The target was protoporphyrinogen oxidase, with the sequence: MLKKGAAYMINFKQENLNQLLKVMLISANKSYDAIKDYECTGEAVIFRVDFEYIDVSLMIVDMLGRSAARFNILPFAKPDTNEIDYIQFQVYSINEGNFKEVMDTM

The starting minibinder was: MSRHQRILRANIEKYLRRVSDGDSAEARRARALWRRLNRLSDEELRNLGVPDDADSSETVDDVKLILIVLYMRQKQ

This is the structural model for those sequences.
Amino acid sequence: MLKKGAAYMINFKQENLNQLLKVMLISANKSYDAIKDYECTGEAVIFRVDFEYIDVSLMIVDMLGRSAARFNILPFAKPDTNEIDYIQFQVYSINEGNFKEVMDTM
Amino acid sequence: MSRHQRILRANIEKYLRRVSDGDSAEARRARALWRRLNRLSDEELRNLGVPDDADSSETVDDVKLILIVLYMRQKQ
């Protein structure tokens, strides 16, 4: 279940992005429950994928790219180590037309 | 080595062969990125943010390569 903490900061563009991403991530996360700490801000949708599930992260990047999304990724280390714990995704936009095509081929 | 790691390694090798063989601007960018990533320390790689605009499929390929390099270096 995704966190709902930024709902009243969402403008119309971000609410559409939020809805599309939730659909995409449900599809990507089906077998693993790998996606965590989902948050909508006024500027981006942010979530984390545990690094051990790199195949999930690669799938999400592919789906975002096929959806003509604007996004960044950031690796974060475990406390007091150099070991990467998770990849944080920051998604700023998705092309709705391309997204529908991606989801139709799934 | 786990089955998961073997699959990832094979995917990296396949990607690198595609990059070494390509003539496109995107292939040249990917080769330059690969060379740059190999010069970075593990700390520099972990601190590398991935910019920015993914309007092209080849920017997505760069992001995939960065993730693969990070994973493979950590699993050594």

All structures and binding changes here were predicted by computation, not measured.

## Candidate 1: L48F/I68N

L48F/I68N gave a predicted loss against the starting template. Binder L48, in helix 3, had only grazed target P75, while I68, in helix 4, had rested against target L58. The candidate could not be placed reliably on the target. A polar asparagine probably suited L58 poorly, but either mutation could have been responsible.

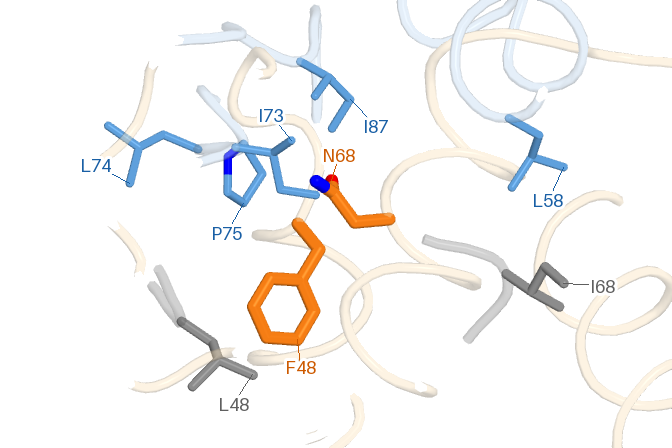
L48F/I68N is overlaid on the template's pose, with old side chains gray, new ones orange and target residues, including L58 and P75, blue. Throughout, dashed lines are the polar contacts of just the one model drawn; the discussion ignores those that don't recur across predictions.

## Candidate 2: H4R

H4R, in helix 1, made a better predicted binder and became the template. Histidine had simply touched target D55. Arginine formed a salt bridge with it, hydrogen-bonded to the target's E52 backbone and lay against Y32 and Y53. Its length and positive charge plausibly suited this acidic, aromatic patch.

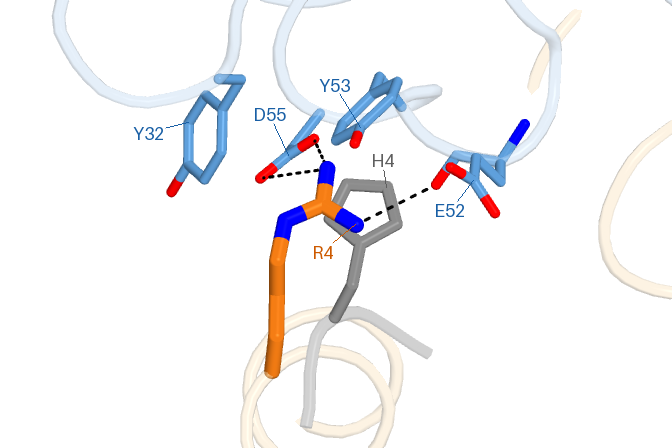
H4R is shown near target Y32, E52, Y53 and D55, with the old binder overlaid on the new pose.

## Candidate 3: R4H/L70I

With R4H/L70I, the design was expected to be a weaker binder. Histidine hydrogen-bonded to target Y32 and D55 but lacked arginine's salt bridge and backbone bond. In helix 4, leucine had reached target F51, P75 and I84, whereas isoleucine reached only F51. Both changes may have contributed.

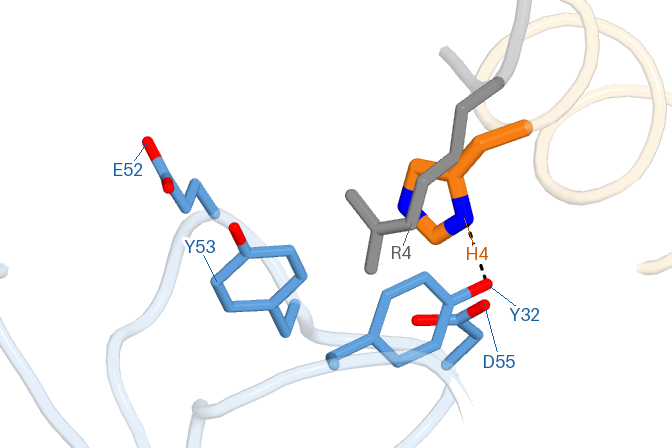
R4H is shown beside target Y32, E52, Y53 and D55.

## Candidate 4: R46Y/Q74Y

R46Y/Q74Y produced a poorer predicted binder. In helix 3, Y46 kept arginine's contacts with target N82 and I84, bonded to the N82 backbone and added A77. In helix 4, Y74 touched target N82 and I84 but gave up glutamine's contacts with F51 and E83 and its hydrogen bond to the I84 backbone. The rings' new contacts may not have made up for that amide.

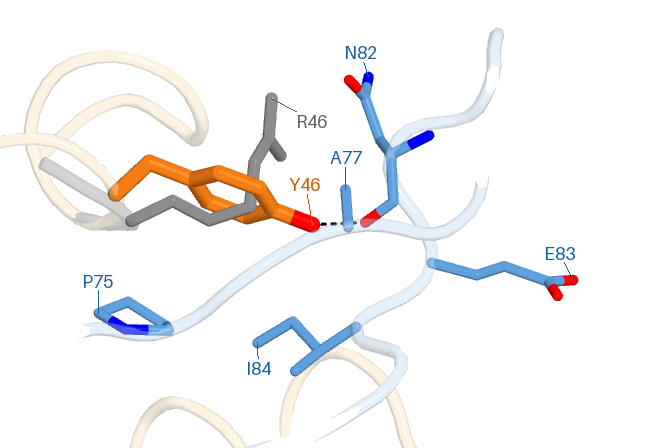
R46Y appears with target residues including A77, N82 and I84.

## Candidate 5: R46E/I68K

A large predicted loss followed R46E/I68K, and no dependable binding pose emerged. One mutation reversed the charge of a residue that had hydrogen-bonded to target N82; the other put a charge where isoleucine had met the nonpolar target L58. Their effects could not be separated.

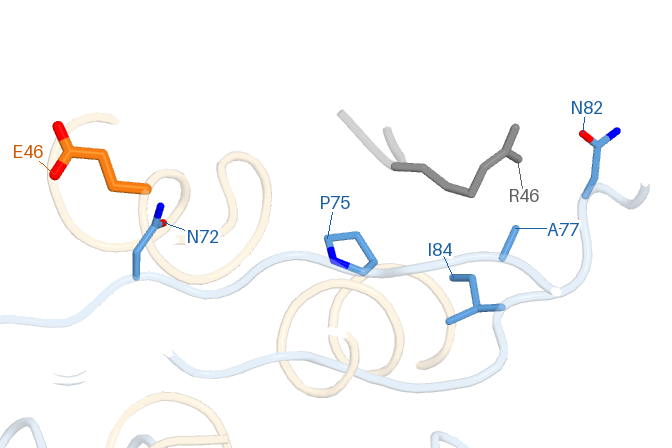
R46E is overlaid on the template's pose near target P75, N82 and I84.

## Candidate 6: A25P/D53E

A25P/D53E brought a predicted gain and was carried forward. Neither binder position, 25 in helix 2 or 53 in a loop, touched the target consistently before or after. Binder V50 picked up a contact with target I73, but the contacts did not clearly explain the gain.

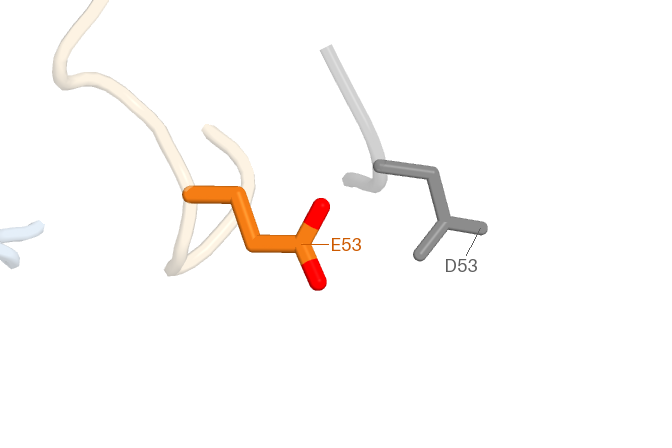
D53E is shown with the old binder overlaid on the new pose and no target residue near enough to draw.

## Candidate 7: L70K

L70K made a far poorer predicted binder, whose placement on the target was uncertain. The helix 4 leucine had nestled against target F51, P75 and I84. These nonpolar side chains could offer little compensation for stripping water from a charged lysine, a likely reason this single mutation cost so much.

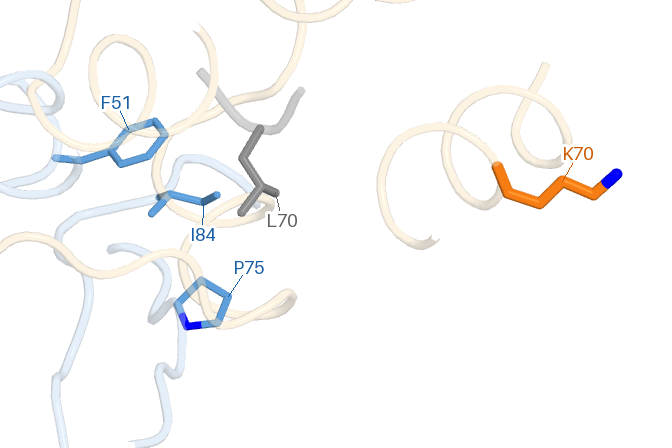
L70K is overlaid on the template's pose beside target F51, P75 and I84.

## Candidate 8: I68A/Q74M

The I68A/Q74M candidate was expected to be a much weaker binder. Its pose was unreliable, leaving only the old contacts as clues. Alanine offered less surface to target L58, and methionine could not donate glutamine's hydrogen bond to the target's I84 backbone. Either could have loosened helix 4's hold.

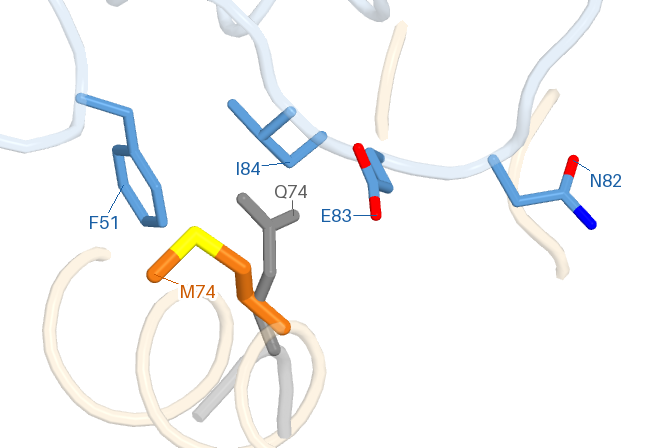
Q74M is shown with target F51, N82, E83 and I84.

## Candidate 9: V50F/E53G

V50F/E53G yielded a predicted gain, and both loop mutations entered the template. Valine had touched target I73 and bonded through its backbone to N72; phenylalanine spanned I73 and P75. Where glutamate had made no lasting contact, glycine formed a backbone-to-backbone hydrogen bond with target F71, perhaps allowed by its flexibility.

Together these apparently outweighed the costs, which included binder R46 losing its bond to target N82 and contact with I84, and binder L70 parting from target F51.

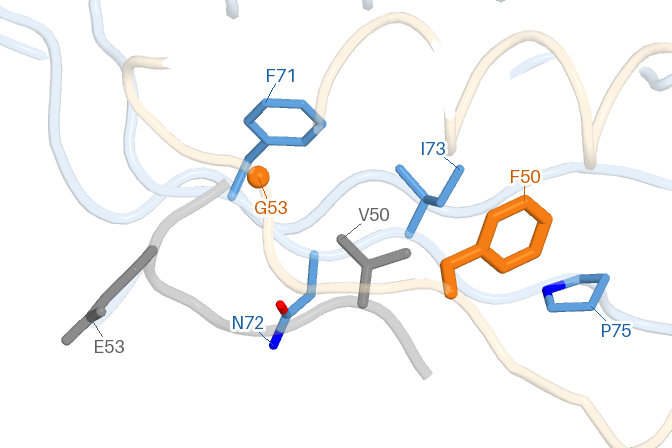
V50F/E53G is shown along target F71, N72, I73 and P75.

## Candidate 10: Q5R/F50Y

Q5R/F50Y caused a large predicted loss. Position 5, in helix 1, had no persistent target partner in either form. Tyrosine kept phenylalanine's contact with target P75 but lost I73, and binder G53 lost its bond to target F71. The added hydroxyl may have displaced the loop, although Q5R could not be excluded.

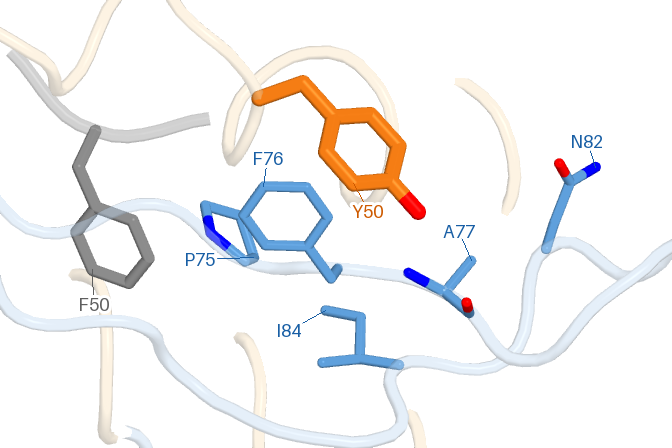
F50Y is shown near target P75, F76 and A77, with the old binder overlaid on the new pose.

## Candidate 11: I68V

I68V alone gave a poorer predicted binder. Both side chains met target L58 from helix 4, so no lost partner explained the result. Valine is one carbon smaller and may have fitted less snugly.

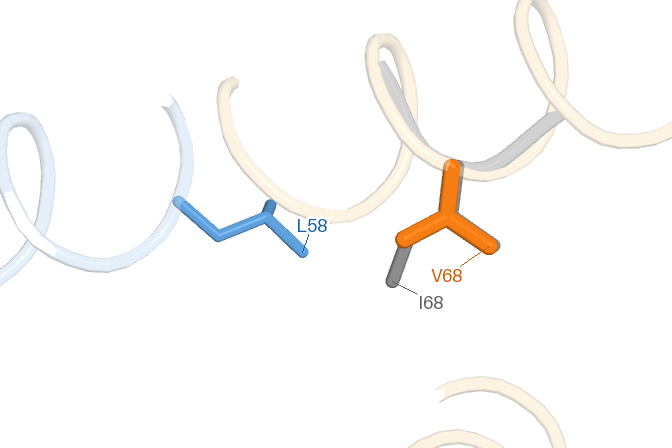
I68V is shown next to target L58.

## Candidate 12: F50V/G53D

F50V/G53D, which restored the starting loop residues, led to a large predicted loss. Valine contacted target N72 in place of I73 and P75. Aspartate merely brushed target R70, and the backbone bond to F71 disappeared. Binder R46 and L70 regained contacts, suggesting that those counted for less than the F50/G53 pair.

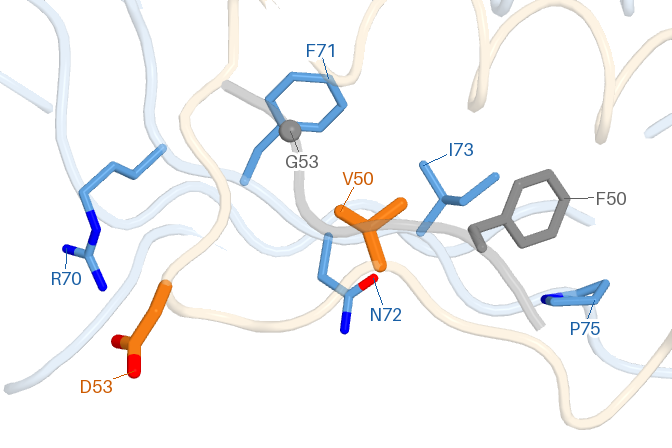
F50V/G53D appears beside target R70, F71, N72, I73 and P75.

## Candidate 13: R4Q/Y71F

After R4Q/Y71F, a much weaker binder was expected. Neutral glutamine hydrogen-bonded to target Y32 but lost arginine's links to E52, Y53 and D55. At binder position 71, in helix 4, phenylalanine kept tyrosine's contacts with target F51 and I54. This pointed toward R4Q without isolating it.

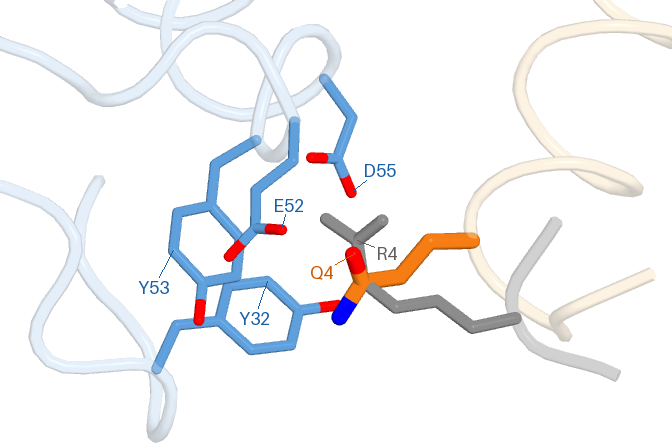
R4Q is shown with target Y32, E52, Y53 and D55.

## Candidate 14: D52P/V60E

D52P/V60E was a far poorer predicted binder. In the loop, aspartate had skimmed target F71 and N72; proline instead met R70 and Y92, and binder G53 lost its backbone bond. In helix 4, glutamate retained valine's contacts with target V61 and G65 but sat close to the acidic D62. Charge repulsion and a reshaped loop were both plausible causes.

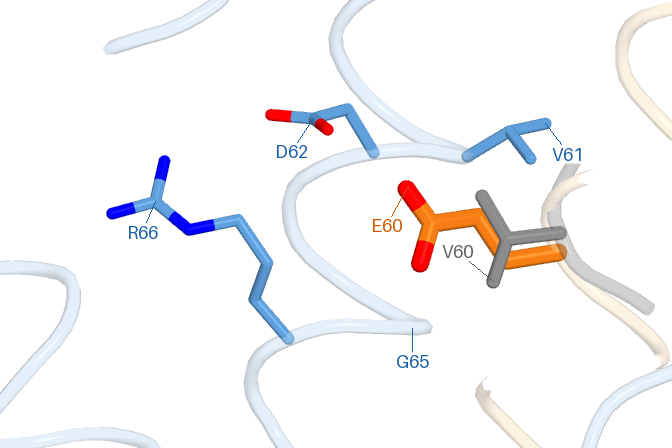
V60E is shown facing target V61, D62, G65 and R66.

## Candidate 15: R4H/L8D

R4H/L8D, both in helix 1, gave a large predicted loss. Histidine hydrogen-bonded to target Y53, but arginine's bonds to E52 and D55 were gone. Binder L8 had leaned on target I54 and D55, whereas aspartate held neither. An acid was probably a poor match for one nonpolar and one acidic neighbor.

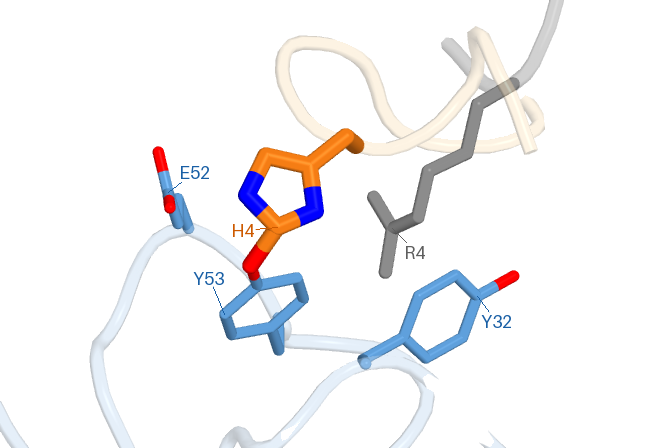
R4H is shown near target Y32, E52 and Y53, with the old binder overlaid on the new pose.

## Candidate 16: F50Y/K64V

F50Y/K64V was expected to bind far more weakly. Phenylalanine's packing against target I73 and P75 gave way to glancing contacts, and binder G53 again lost its backbone bond. In helix 4, lysine had lain along target L58 and V61 and formed a salt bridge with D62; the short, uncharged valine scarcely reached the first two. Both sites may have contributed.

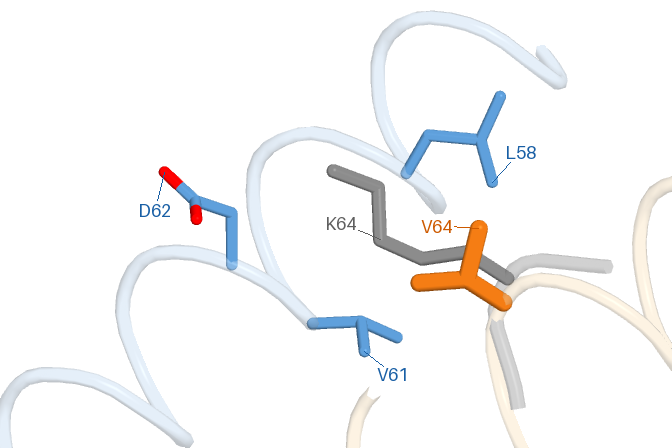
K64V is shown opposite target L58, V61 and D62.

## Candidate 17: A54D/I68F

For A54D/I68F, the predicted loss was large. Loop residue 54 went from faint contact with target A69 and F71 to faint contact with A69 alone. Phenylalanine did not maintain isoleucine's contact with target L58, and binder R4 lost its salt bridge to target D55. The bulky ring may have shifted the binder, though the new charge could also have mattered.

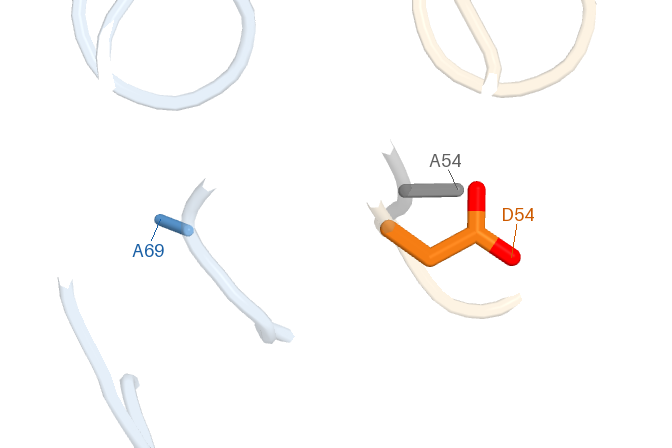
A54D is shown near target A69.

## The final design and what the target favored

Candidate 9 was the best design and a far better predicted binder than the start, differing from it by H4R/A25P/V50F/D53G. Its interface was modelled with confidence.

Its sequence was: MSRRQRILRANIEKYLRRVSDGDSPEARRARALWRRLNRLSDEELRNLGFPDGADSSETVDDVKLILIVLYMRQKQ

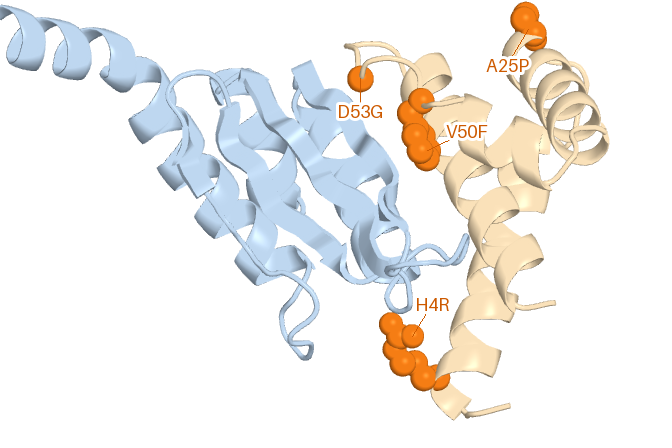
The whole final complex shows the target in pale blue, the binder in pale orange and side chains changed from the start as orange spheres.

The predictions favored a nonpolar face on binder helix 4, with V60, V63, L67, I68, L70 and Y71 covering target F51, I54, L58, V61, I73, I84 and I87. Single mutations supported isoleucine over valine at binder position 68 and leucine over lysine at 70; V63 and L67 were never varied.

Around this face, they favored arginine at binder position 4, reaching target D55 and the E52 backbone, and the F50/G53 pair, which set a ring against target I73 and P75 and a backbone bond on F71. With less certainty, because mutations came in pairs, they favored keeping a nonpolar L8, a positive K64 opposite target D62 and the Q74 amide by the target's I84 backbone.

The predictions argued against charges at binder positions 8, 68 and 70, an acid at 60 beside target D62, tyrosine at 50, and loop changes that gave up the backbone bond to target F71.